User: A loop proline marks this site on a bacterial DUF5666 domain-containing protein. How does a minibinder meet it?

Target: MLRMSLALFLIATPAFAHHGWGGQEEAVTSLTGTVVQGVSMAGPHATMTIKVANDVWDLTLAPPPRAERAGLKEGLIPVGATVMVRGNRNLDHAKHEMKTIYIKHGAAEYHVYPDRE

Starting binder: EPPPPRAELRVVARNPYYRPLFEEYLRLLRQGFTPETARRRIAARLRANGDYDDDTEEILRDLAALA

The two are predicted to dock like this:
Amino acid sequence: MLRMSLALFLIATPAFAHHGWGGQEEAVTSLTGTVVQGVSMAGPHATMTIKVANDVWDLTLAPPPRAERAGLKEGLIPVGATVMVRGNRNLDHAKHEMKTIYIKHGAAEYHVYPDRE
Amino acid sequence: EPPPPRAELRVVARNPYYRPLFEEYLRLLRQGFTPETARRRIAARLRANGDYDDDTEEILRDLAALA
């Protein structure tokens, strides 16, 4: 009885298992696309948008101080640039949204969340 | 040469979300709270408002380092 209850409790809290990135897949997805809007530091997190085929993806890049430590800043990656990104996409695949852990622009690499790579 | 101290501070100072948090932090320090207690009071308010996540603790440590 107690062992069954404990196991059910652990199974019932899957969001805690991926450490607060709720709503995102645990698997890492890679995307290559063209920058539509460059890095913005204006909100609670840095953001960028890219076009992958016919889809526009909304990328969150971390809180601005972390994005800055990774080497990102506004104006650095121009609109029209080709980038490769890695991250955890939204579980709802109709939403083209990703919490981004890594960005590559030519030879430049930005390790936004190196521990999640 | 010592690193420039202020790149992250300029990001925080221009950000309408983080600037009020930094101002609150400085206000608590002027009232006599320690850096640790000031961070904990802000964190408690953010938790109560549903605004606390894994990145928030890092932000609060960054505010303390920037002050």
């Amino acid at each position: 009885m107690l062992r069954m209850s404990l196991a059910l409790f652990l199974i019932a809290t899957p969001a805690f298992a991926h450490h607060g990135w709720g709503g995102q897949e645990e698997a890492v997805t890679s995307l290559t696309g063209t920058v539509v809007q460059g890095v913005s530091m204006a909100g609670p997190h840095a953001t960028m948008t890219i076009k992958v085929a016919n889809d526009v993806w909304d990328l969150t890049l971390a809180p601005p101080p972390r994005a800055e430590r990774a080497g990102l800043k506004e104006g650095l990656i121009p609109v029209g640039a080709t980038v490769m990104v890695r991250g955890n996409r939204n579980l709802d695949h109709a939403k083209h949204e990703m919490k981004t852990i890594y960005i590559k622009h030519g030879a430049a690499e930005y390790h936004v969340y190196p521990d999640r790579e | 040469e010592p690193p420039p101290p202020r790149a992250e501070l300029r990001v925080v100072a221009r950000n309408p979300y983080y600037r009020p948090l930094f101002e609150e932090y400085l206000r608590l320090l002027r009232q006599g709270f320690t850096p640790e207690t000031a961070r904990r009071r802000i964190a408690a308010r953010l938790r109560a408002n549903g605004d606390y996540d894994d990145d928030t603790e890092e932000i609060l440590r960054d505010l303390a380092a920037l002050a």

Advisor: That proline, target P44, lies against binder Y17 and Y18. Nearby, the binder's first and fourth helices meet the target's P63 and P64 and its charged R66, E68 and R69. All structures and outcomes here are computed, with nothing measured in an assay.

User: What do the binder replacements A7L and E58L do?

Advisor: The design ranks lower than the start, with no reliable placement. A7 touches target E68, while E58 forms salt bridges with target R66 and R69. Leucine cannot pair with arginines, which may explain the drop, though A7L could contribute.

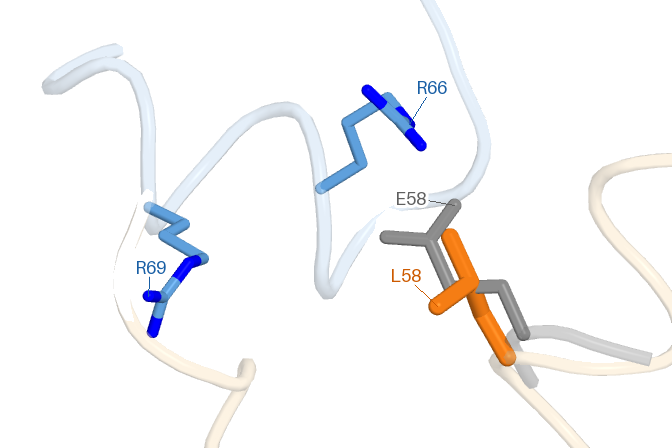
E58L beside target R66 and R69, with the old side chain gray, the new orange and target residues blue. Only one of the repeated predictions is pictured each time, with dashes for its possible hydrogen bonds; the discussion ignores those that don't recur across predictions.

User: And P20G with T56S?

Advisor: Computed binding goes up, so both carry forward. Neither position, in helices 2 and 4, holds a steady target contact before or after, suggesting an indirect effect. Binder R10 gains a salt bridge with target E68, and binder V11 and Y18 reach target P65.

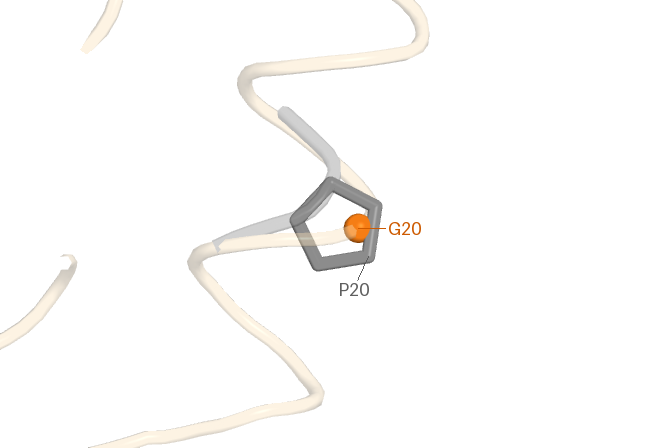
P20G, with no target residue near enough to draw.

User: What about E8D and D54E?

Advisor: This ranks below the best design so far. In helix 1, E8 touches target P65 and pairs with R69; in helix 4, D54 rests against target W21. Both replacements keep the charge but alter its reach, and the resulting placement is too uncertain to interpret.

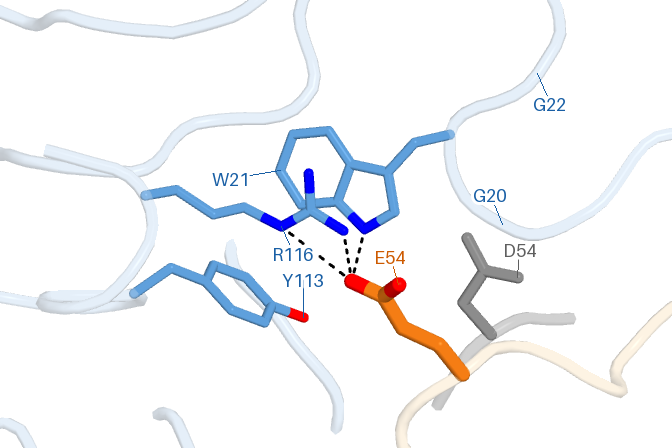
D54E near target W21, Y113 and R116.

User: How do R14N and D54L fare?

Advisor: Computed binding goes down, and no dependable complex emerges. R14, in helix 1, only grazes target E68. Losing its charge or that of D54, beside target W21, could be responsible.

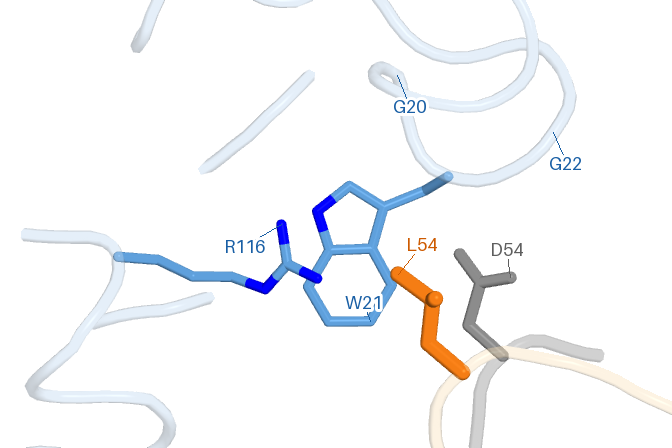
D54L near target W21 and R116.

User: What happens with V11I and D51V?

Advisor: The design ranks higher, and both stay. The binder shifts, with I11 keeping target P64 but leaving P65. Loop residue 51, previously without a steady partner, now meets target H45 and P63, plausibly because valine suits their rings. Binder N49 also reaches target P44, and binder G50 hydrogen-bonds to H45. Neither replacement earns separate credit.

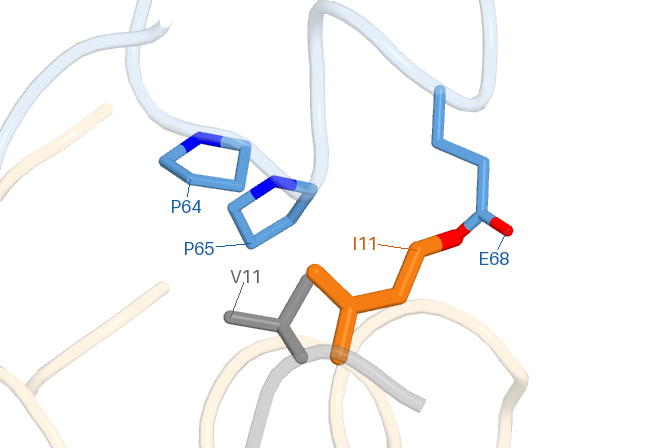
V11I beside target P64, P65 and E68.

User: And E8D with D54E on this background?

Advisor: Computed binding goes down sharply. The shorter D8 loses target P65 and R69 and sits near the like-charged E68. E54 reaches target G20 and W21 and pairs with R116, but the binder shifts, breaking the contacts of N49 with target P44, G50 with H45, and V51 with P63.

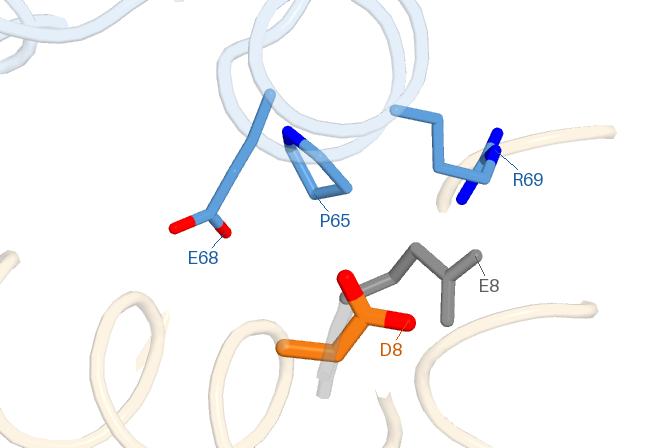
E8D beside target P65, E68 and R69.

User: What does D54E do alone?

Advisor: It also ranks far lower. The same salt bridge to target R116 forms, and the same contacts around the binder's loop break. D54E therefore suffices for a large drop here, perhaps because its longer reach pulls the binder out of position.

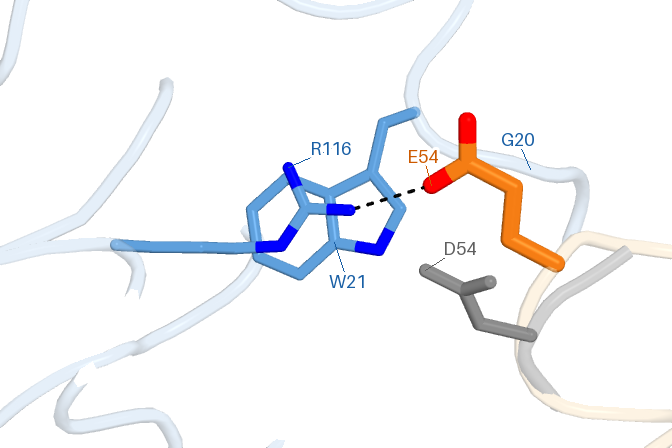
D54E near target G20, W21 and R116, with the old binder laid onto the new pose.

User: What about I59L?

Advisor: The design falls far down the ranking, with no trustworthy placement. I59, in helix 4, lies against target P63. Leucine is equally large but branches differently, so this contact probably depends on shape.

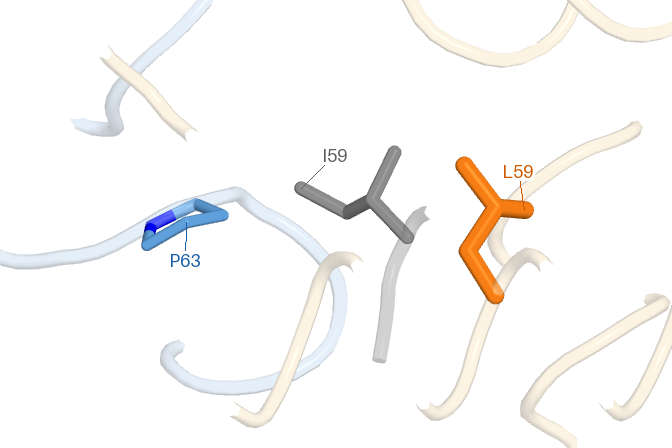
I59L beside target P63.

User: And D53E?

Advisor: Computed binding goes up, and E53 is kept. At the start of helix 4, D53 brushes target G20, whereas E53 has no steady partner. The benefit may come from the neighboring binder loop: G50 trades target H45 for K99, and Y52 leaves target G20 for K99 and Y113, although V51 loses P63.

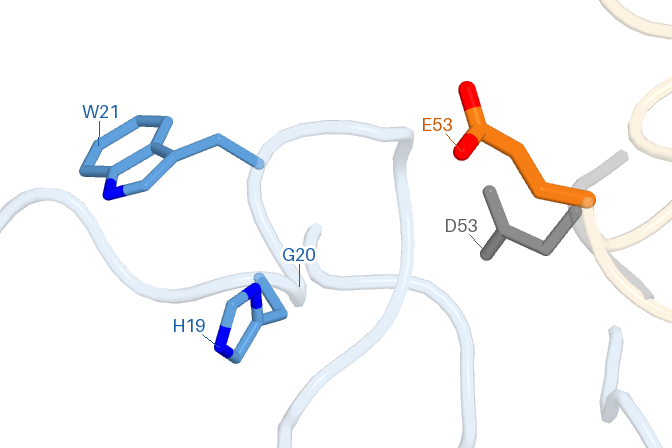
D53E near target H19, G20 and W21.

User: How about R10E with Y18H?

Advisor: This ranks much lower. H18 keeps tyrosine's hydrogen bond to the target P44 backbone, but its smaller ring rests on P64 instead of P44. Binder position 10 loses its faint touch with target E68. The binder shifts, and its D54 and D55 both lose contacts with target R66. Either replacement could be the cause.

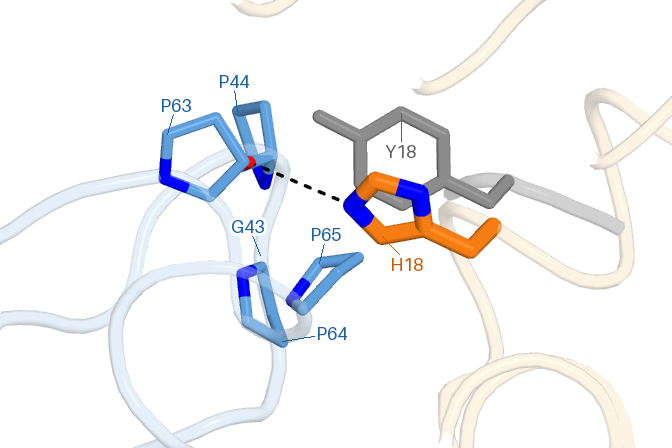
Y18H among target G43, P44, P63, P64 and P65.

User: What do D54E and D62I do together?

Advisor: They rank higher, giving a new best design so far. Position 54 switches its salt bridge from target R66 to R116. In helix 4, D62 has no steady partner, but I62 settles against target P65, a nonpolar ring that suits it. Binder E8 also regains target R69. Given its earlier drop, D54E seems to depend on its surroundings.

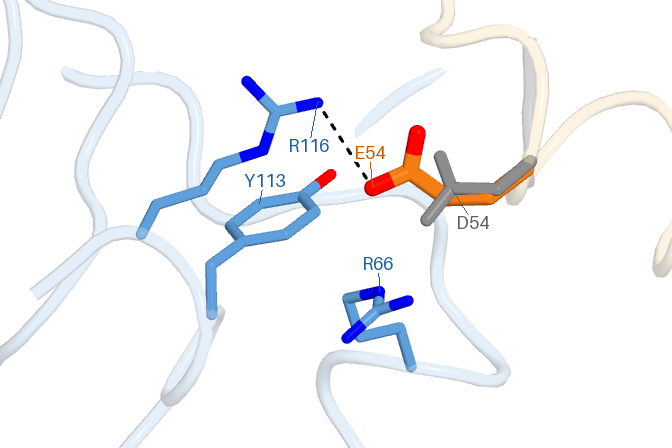
D54E near target R66, Y113 and R116.

User: And N15R with Y17R?

Advisor: Computed binding goes down steeply, leaving the placement uncertain. Loop residue N15 hydrogen-bonds to the target backbone at M41, A42 and G43, while Y17 covers G43 and P44. Long, charged arginines probably reproduce neither the compact amide's bonds nor the nonpolar cover.

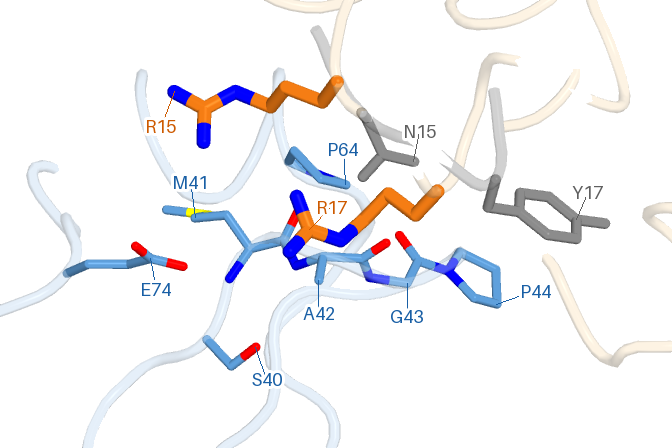
Y17R and N15R near target M41 to P44, with the variant laid onto the earlier design's pose.

User: What about Y18L and I59G?

Advisor: The design ranks far lower and has no reliable fit. Leucine lacks the hydroxyl Y18 can offer the target P44 backbone, and glycine has no side chain to cover target P63. Both losses plausibly matter.

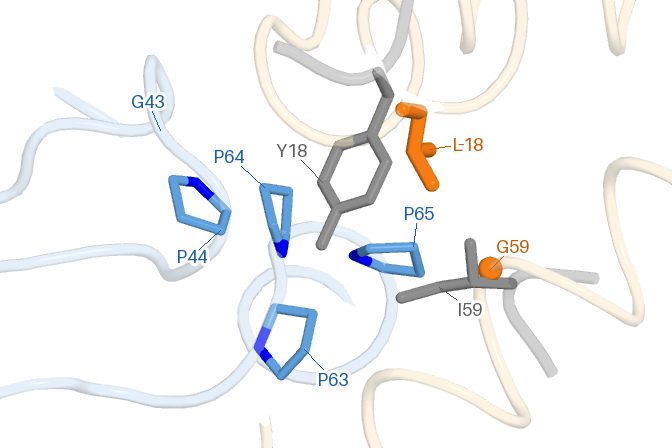
Y18L and I59G near target P44 and P63, with the variant laid onto the earlier design's pose.

User: How do P16R and D55V fare?

Advisor: Computed binding goes down by a wide margin, with no convincing complex. P16, in helix 2, merely skims target A42. D55, in helix 4, touches target P63, pairs with R66 and hydrogen-bonds to Y113. Valine can make neither polar interaction, though losing proline's rigidity may also count.

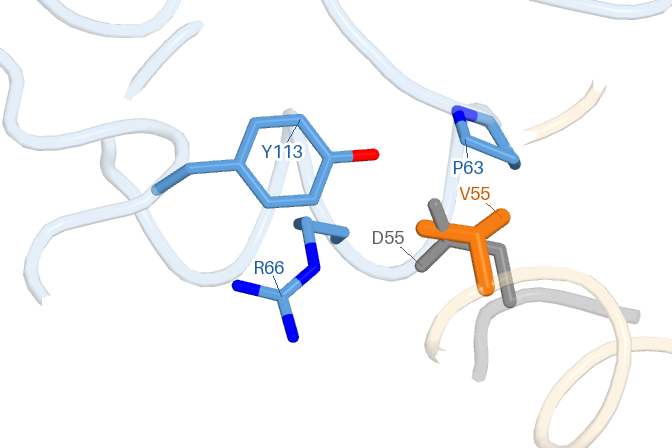
D55V beside target P63, R66 and Y113.

User: And V12I with E54D?

Advisor: The ranking is essentially unchanged, so neither is kept. In helix 1, I12 touches target P65 as valine does. D54 pairs with target R66 instead of R116, suggesting that either arginine can now serve.

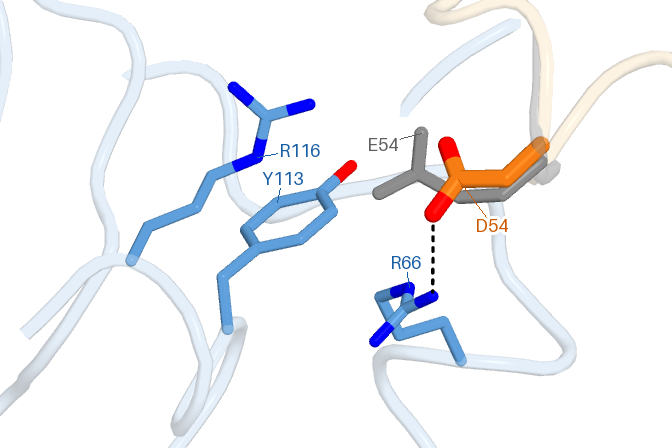
E54D near target R66, Y113 and R116.

User: What about Y17V and Y52I?

Advisor: Computed binding stays about level, and neither carries forward. V17 still covers target G43 and P44. I52 keeps target Y113 but exchanges K99 and R116 for G20 and W21. Smaller nonpolar side chains appear tolerable at both positions.

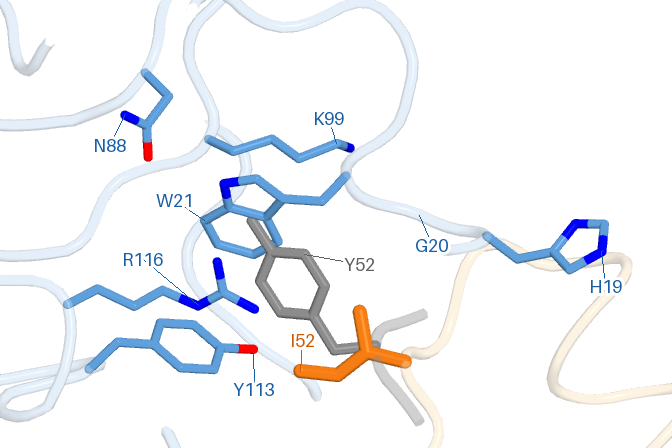
Y52I among target G20, W21, K99, Y113 and R116.

User: Which design is best overall?

Advisor: The one carrying V11I, P20G, D51V, D53E, D54E, T56S and D62I. It ranks far above the start, with a confidently predicted interface.

Final binder: EPPPPRAELRIVARNPYYRGLFEEYLRLLRQGFTPETARRRIAARLRANGVYEEDSEEILRILAALA

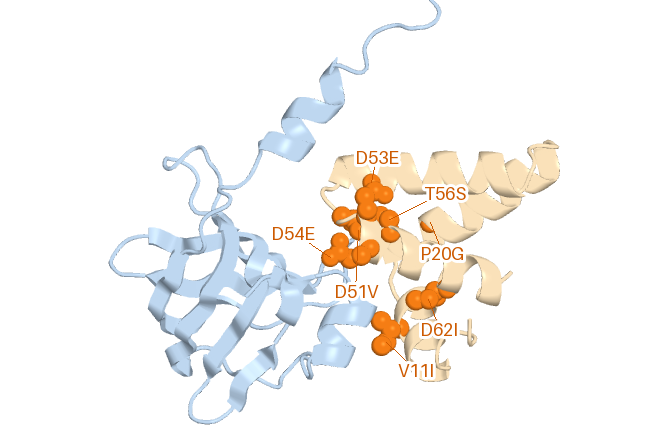
The final complex, with the target pale blue, the binder pale orange and side chains differing from the start as orange spheres.

User: What does this target want from a binder?

Advisor: The predictions favor nonpolar cover for its prolines: binder Y17 and Y18 over P44, I59 over P63, and I11, V12 and I62 around P64 and P65. Its loop backbone from M41 to P44 takes hydrogen bonds from binder N15 and Y18. Its arginines suit acids, with binder D55 at R66, E8 and E58 at R69, and position 54 at R66 or R116.

The predictions tolerate some nonpolar exchanges at binder positions 12, 17 and 52, while the better acid at 54 depends on context. They argue against leucine at 59 and, less firmly because those replacements come in pairs, against replacing N15, Y18, D55 or E58.